Designing a minibinder against a DUF4936 family protein

The site on this target, a DUF4936 family protein from unclassified Roseateles, poses a problem of mixed chemistry. Its helices and loops present alanines, prolines and larger hydrophobic side chains beside arginines and a glutamate, so a binder must cover nonpolar surface while accommodating nearby charges.

Target sequence, possibly a single domain: MIEIYVYYKVAPARVEALHAVLRAWPQVRLMRRDGELGELQTWMEVHTGPDAERTAAALDGLVGPFVEGSRQVERFLPVATPAP

Starting binder, 94 residues: SEVEEVIKQFRKIFKNLEELVEEEEDKKAAEENFKLLMLAIINEIKNQREMGFSSEELKKIKTVVYKLFEKFMKKFGFESEEIEEVMEELLEED

Structures and outcomes here are computed, not measured, and every verdict on binding comes from scoring a predicted interface.

The binder's first helix lies along target E16 to W25, while its second meets target R14, A17 and the stretch from G61 to F66. Each trial mutates the baseline, the best design so far. Residues belong to the binder unless marked as the target's.

Trial 1. Q9K+L20V+L39Q alters Q9, which rests on target W25, L20, against target E16, and L39, which grazes target P65. The combination is predicted to strengthen binding greatly and becomes the baseline. K9 stays on the tryptophan and adds a hydrogen bond to the target A24 backbone, V20 keeps the old contact, and Q39 settles onto the proline. L17 also gains target A17 and A20, and N33 bonds to the target A13 backbone. Both helices appear better seated, though no single mutation can be credited.

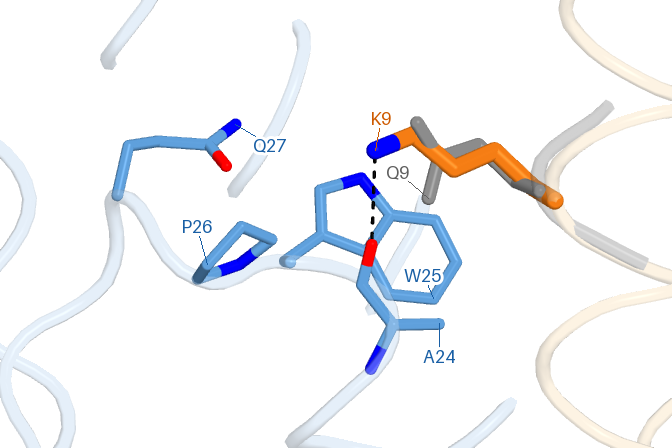
Q9K near target A24, W25, P26 and Q27, with the old side chain gray, the new one orange and target residues blue. Throughout, dashed lines are the polar contacts of just the one model drawn; the text counts only contacts that most of the models share.

Trial 2. In K9E+N33K+N43V, all three original residues make hydrogen bonds: K9 to target A24, N33 to target A13 and R14, and N43 to target G61. Binding is predicted to weaken, and the baseline stands. The binder adopts a different pose, with E9 near target P65, K33 on target A24 and W25, and V43 on target E16 and A17. The lost bonds may have helped set its orientation.

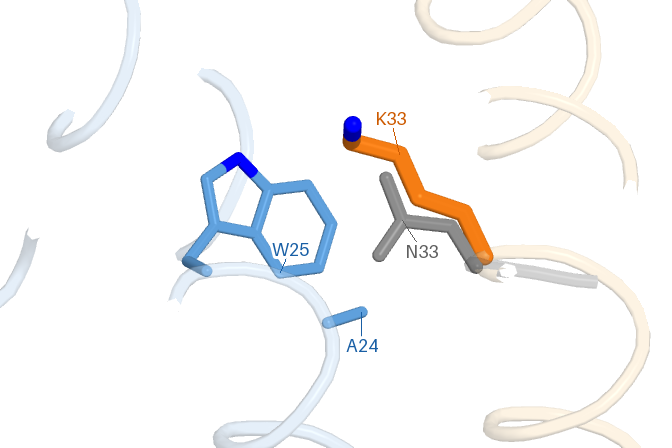
N33K beside target A24 and W25, with the old binder laid onto the new pose.

Trial 3. N16K+E32R+N47R replaces N16, hydrogen-bonded to target R23 and the target A20 backbone, along with E32, near target R14, and N47, near target A57 and G61. This is predicted to destabilize the complex severely and is discarded. R47 reaches target A58, but R32 finds no lasting partner, K16 loses the hydrogen bonds, and E19's salt bridge to target R23 disappears. Placing lysine beside that arginine probably adds repulsion.

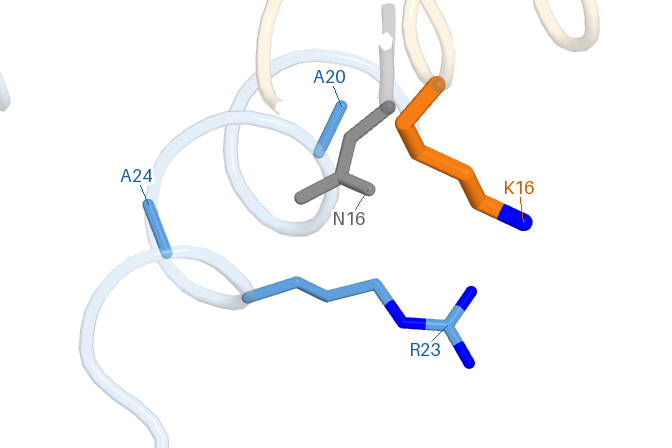
N16K with target A20, R23 and A24.

Trial 4. A29Q+A40F+N43Q enlarges A29, which brushes target R14, A40, which sits on target L62 and P65, and N43, bonded to target G61. The set is rejected, as it is predicted to weaken binding sharply. Q29 only skims target A13. F40 spreads over target G61, L62, G64 and P65, but Q43 disengages, I13 leaves target L62 and Q39 leaves target P65. The ring may be propping the surfaces apart.

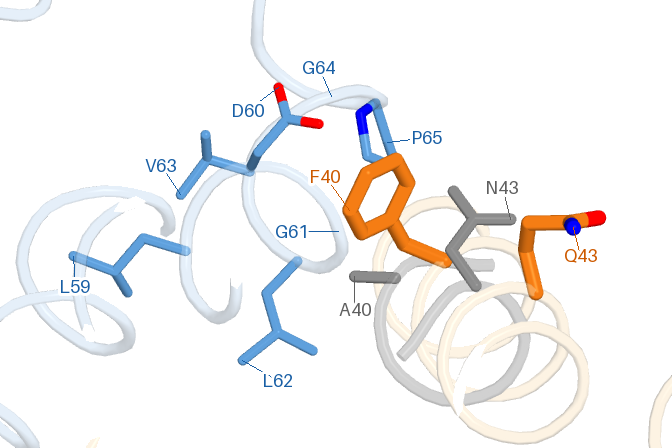
A40F and N43Q along target L59 to P65.

Trial 5. I41V+E44I changes I41, at the edge of target L62, and E44, lying against target A58 and L62. The pair is predicted to destabilize the complex and is not kept. V41 falls out of contact, I44 retains only the leucine, and L17 loses target A20. Extra hydrophobicity at position 44 seems to buy no extra packing.

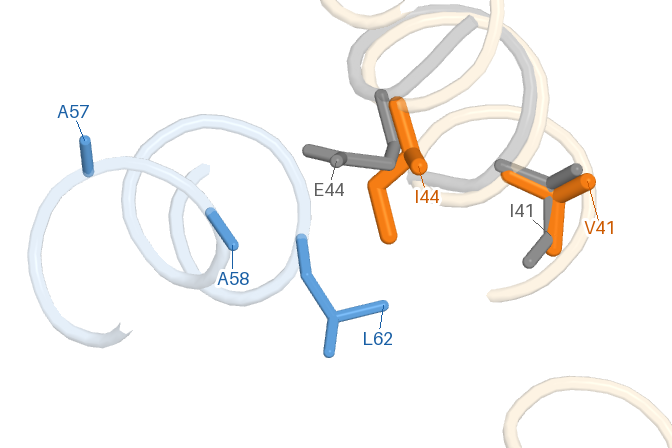
E44I and I41V near target A57, A58 and L62.

Trial 6. I13S+E19M+N33D replaces I13, nestled among target V21, A24, W25 and L62, together with E19, paired with target R23, and N33, bonded to target A13 and R14. The mutations are predicted to weaken binding drastically and are dropped. No reliable pose emerges, so the explanation rests on chemistry: serine cannot fill the hydrophobic patch, methionine cannot form a salt bridge, and aspartate cannot donate a hydrogen bond to a backbone carbonyl.

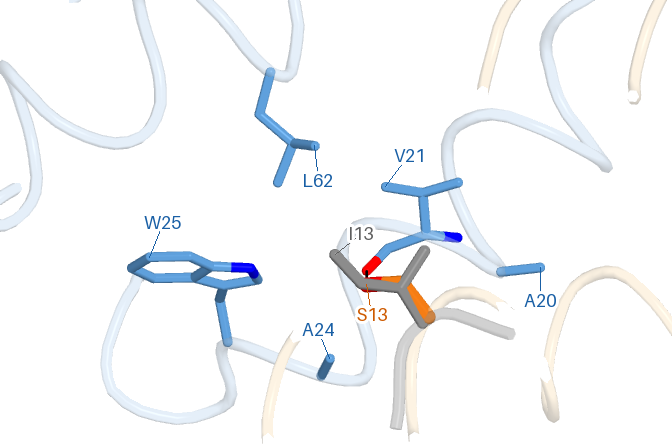
I13S amid target A20, V21, A24, W25 and L62.

Trial 7. K12Y+A40W puts aromatics in place of K12, on target A24, and A40, on target L62 and P65. Together they are predicted to destabilize the complex badly, leaving the baseline in place. The binder's placement is too uncertain to read contacts. Crowding by tryptophan would fit the phenylalanine result, although tyrosine may share the blame.

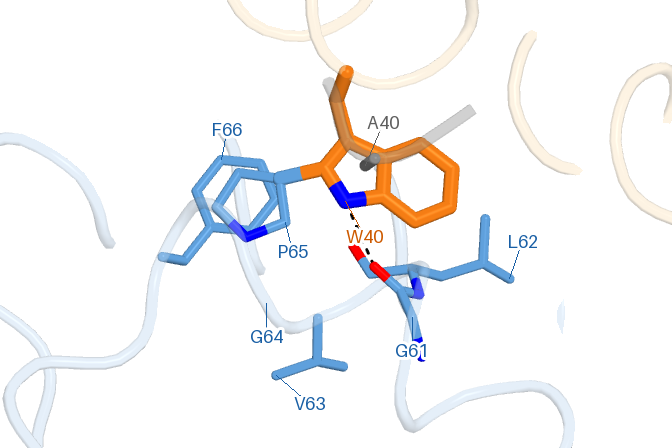
A40W beside target G61 to F66.

Trial 8. K9L+L36T exchanges K9, on target A24 and W25, and L36, which touches target R14, P65 and F66. Predicted binding is essentially unchanged, and neither mutation is retained. L9 keeps the tryptophan but forfeits the backbone bond, while T36 keeps its neighbors and adds a hydrogen bond to the arginine. L37 gains target F66, while I13, Q39 and N43 lose some packing. Gains and losses may simply cancel.

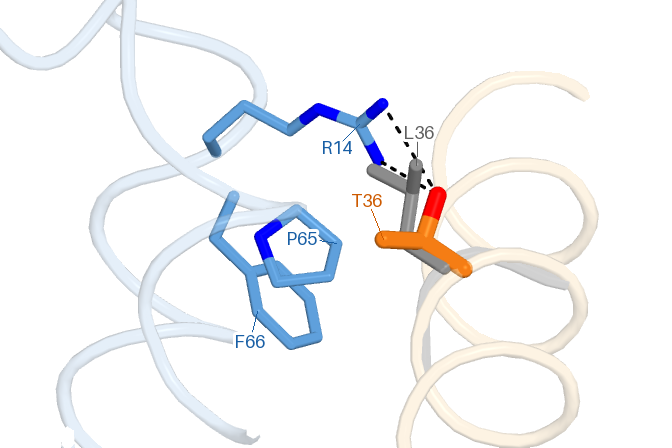
L36T with target R14, P65 and F66.

Trial 9. I13Y+L37I+I41V revisits I13 in its hydrophobic patch, plus L37, just reaching target V21 and F66, and I41, just reaching target L62. The trio is predicted to weaken binding and is set aside. Y13 hydrogen-bonds to target W25 and I37 packs against target A17, V21 and F66, but V41 loses touch. K9 loses its backbone bond and L17 its packing, suggesting that the larger tyrosine shifts the first helix.

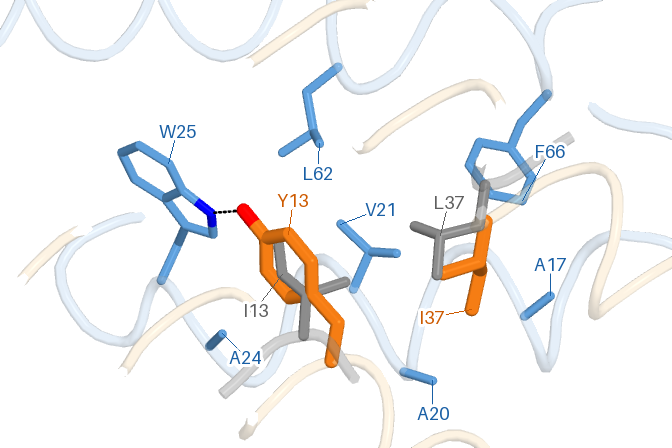
I13Y and L37I among target A17, V21, W25, L62 and F66.

Trial 10. K9I+L17Y+E19N changes K9, on target A24 and W25, L17, on target A17 and A20, and E19, the partner of target R23. The complex is predicted to be strongly destabilized, so the baseline holds. I9 and Y17 preserve the packing, but the backbone bond and salt bridge vanish, and N43 loses packing on target G61. Since trial 8 tolerated losing that backbone bond, the salt bridge or tyrosine's bulk is the likelier cause.

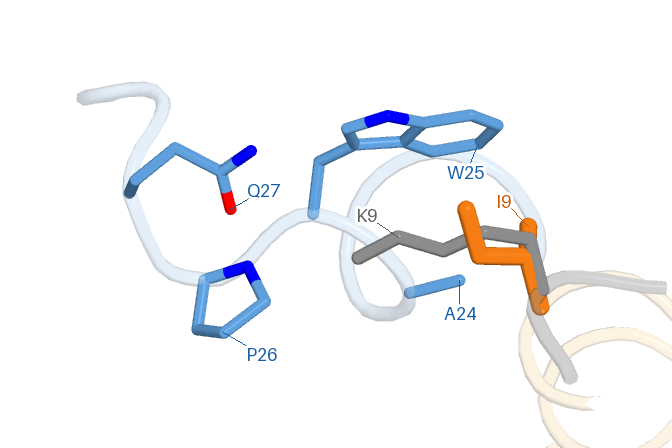
K9I near target A24, W25, P26 and Q27.

Trial 11. F10L+K12I swaps F10, which grazes target L62, and K12, which rests on target A24. Predicted stability hardly moves, and the baseline stays. I12 covers the same alanine and L10 makes no persistent contact, while I13, L17 and E44 each shed some packing. Position 12 may need only an aliphatic surface, which lysine's stem also supplies.

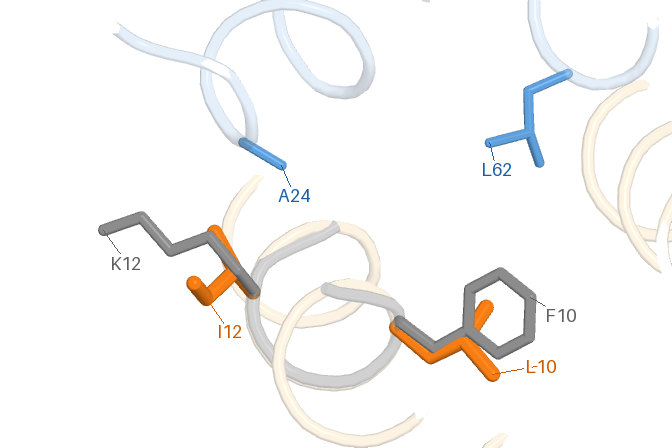
K12I and F10L with target A24 and L62.

Trial 12. A29I+E44S alters A29, close to target R14, and E44, on target A58 and L62. The pair is predicted to stabilize the complex and joins the baseline. I29 now packs against target A13, and S44 keeps only the leucine. Added nonpolar contact, or removal of a charge from a hydrophobic neighborhood, could explain the gain, though isoleucine also removed that charge in trial 5 without a net benefit.

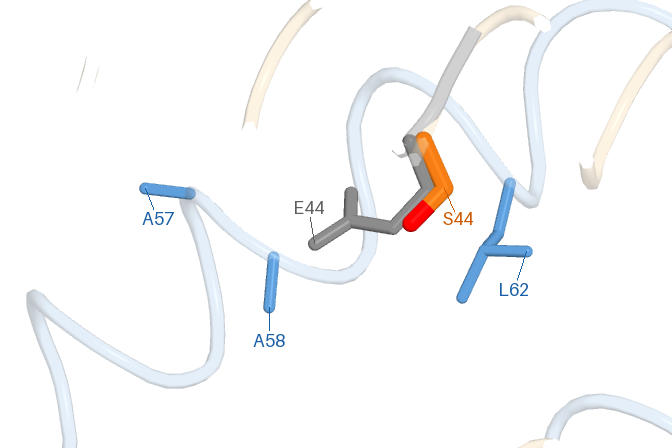
E44S beside target A57, A58 and L62.

Trial 13. L17F+I29V+A40L changes L17, on target A17, I29, on target A13, and A40, on target L62 and P65. Binding is predicted to weaken, and the mutations are left behind. F17 and L40 both extend to target V21 and F66, while V29 scarcely reaches the target and N43 loses packing on target G61. The larger residues may compete for the same space.

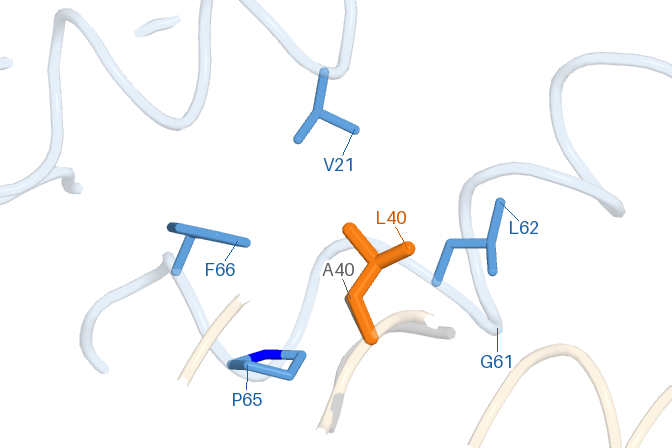
A40L among target V21, G61, L62, P65 and F66.

Trial 14. K9Y+N16L+A40V replaces K9 and N16, bonded to the target backbone at A24 and A20 respectively, and A40, on target L62 and P65. This combination is predicted to weaken binding profoundly and goes no further. The model gives no dependable pose. Leucine's inability to hydrogen-bond and added bulk at position 40 are both plausible causes.

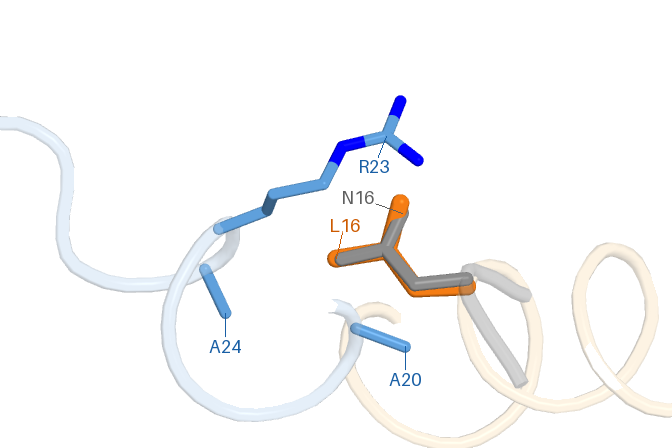
N16L near target A20, R23 and A24.

Trial 15. Q39K+A40G+R49K changes Q39, on target P65, A40, on target L62 and P65, and R49, which has no lasting target contact. The set is predicted to strengthen binding and becomes the baseline. K39 stays on the proline, G40 only skims target G61, L62 and P65, K49 remains unengaged, and S44 leaves target L62. The contacts do not explain the gain, though glycine might ease a tight fit.

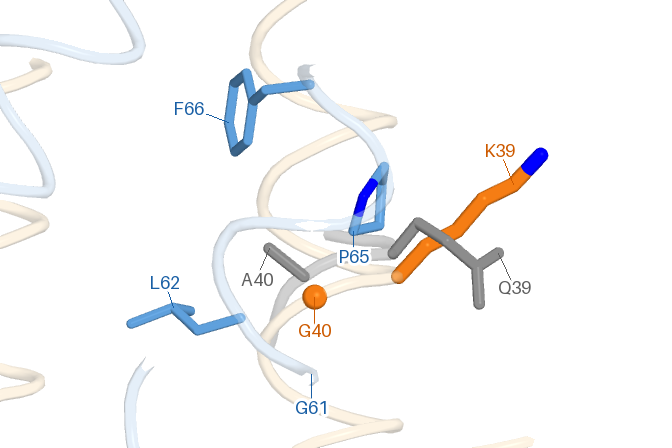
A40G and Q39K beside target G61, L62, P65 and F66.

Trial 16. E25K+E56K reverses the charges of E25, in a loop, and E56, in the third helix, neither in regular contact with the target. Predicted binding stays about level, so the baseline is kept. Neither lysine engages the target, which probably explains the indifference.

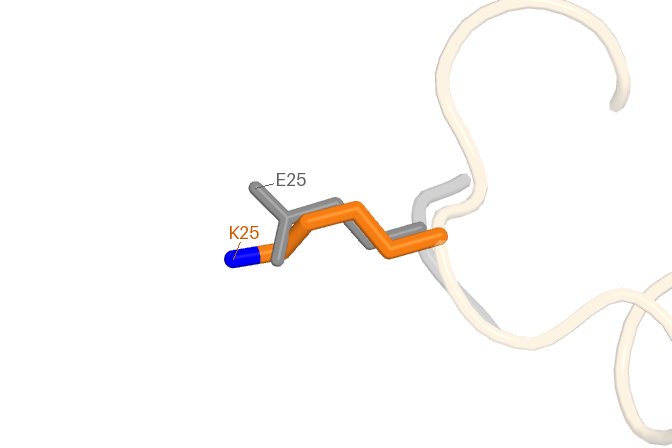
E25K, with no target residue close enough to be drawn.

The best design comes from trial 15 and carries Q9K+L20V+A29I+L39K+A40G+E44S+R49K. It has a confidently modelled interface and is predicted to bind far more strongly than the starting binder.

Final sequence: SEVEEVIKKFRKIFKNLEEVVEEEEDKKIAEENFKLLMKGIINSIKNQKEMGFSSEELKKIKTVVYKLFEKFMKKFGFESEEIEEVMEELLEED

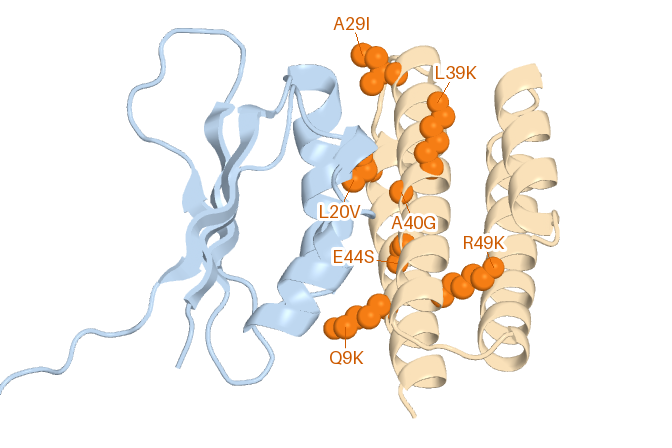
The final complex, with the target pale blue, the binder pale orange and side chains that differ from the start as orange spheres.

The predictions favor moderately sized nonpolar side chains framed by well-placed polar ones, though mutations were always tested in groups and individual preferences remain inferences. The first helix presents I13 to target V21 and W25, L17 to target A17, and V20 to target E16. K9 covers target W25 and bonds to the target A24 backbone, while position 12 accepts lysine or isoleucine. N16 bonds to the target A20 backbone, and E19 pairs with target R23.

On the second helix, the favored arrangement has E32 forming a salt bridge with target R14, N33 bonding to target A13 and R14, and N43 bonding to the target G61 backbone. Leucine at 36, or possibly threonine, covers target R14, P65 and F66, with K39 on the proline. Position 40 fares best as glycine or alanine.

The predictions argue against anything larger than alanine at 40, aromatics at 13 or 17, positive charge facing target R23, and replacing E19 or the asparagines at 16, 33 and 43. Extra packing is a poor guide here when it comes at the expense of existing contacts.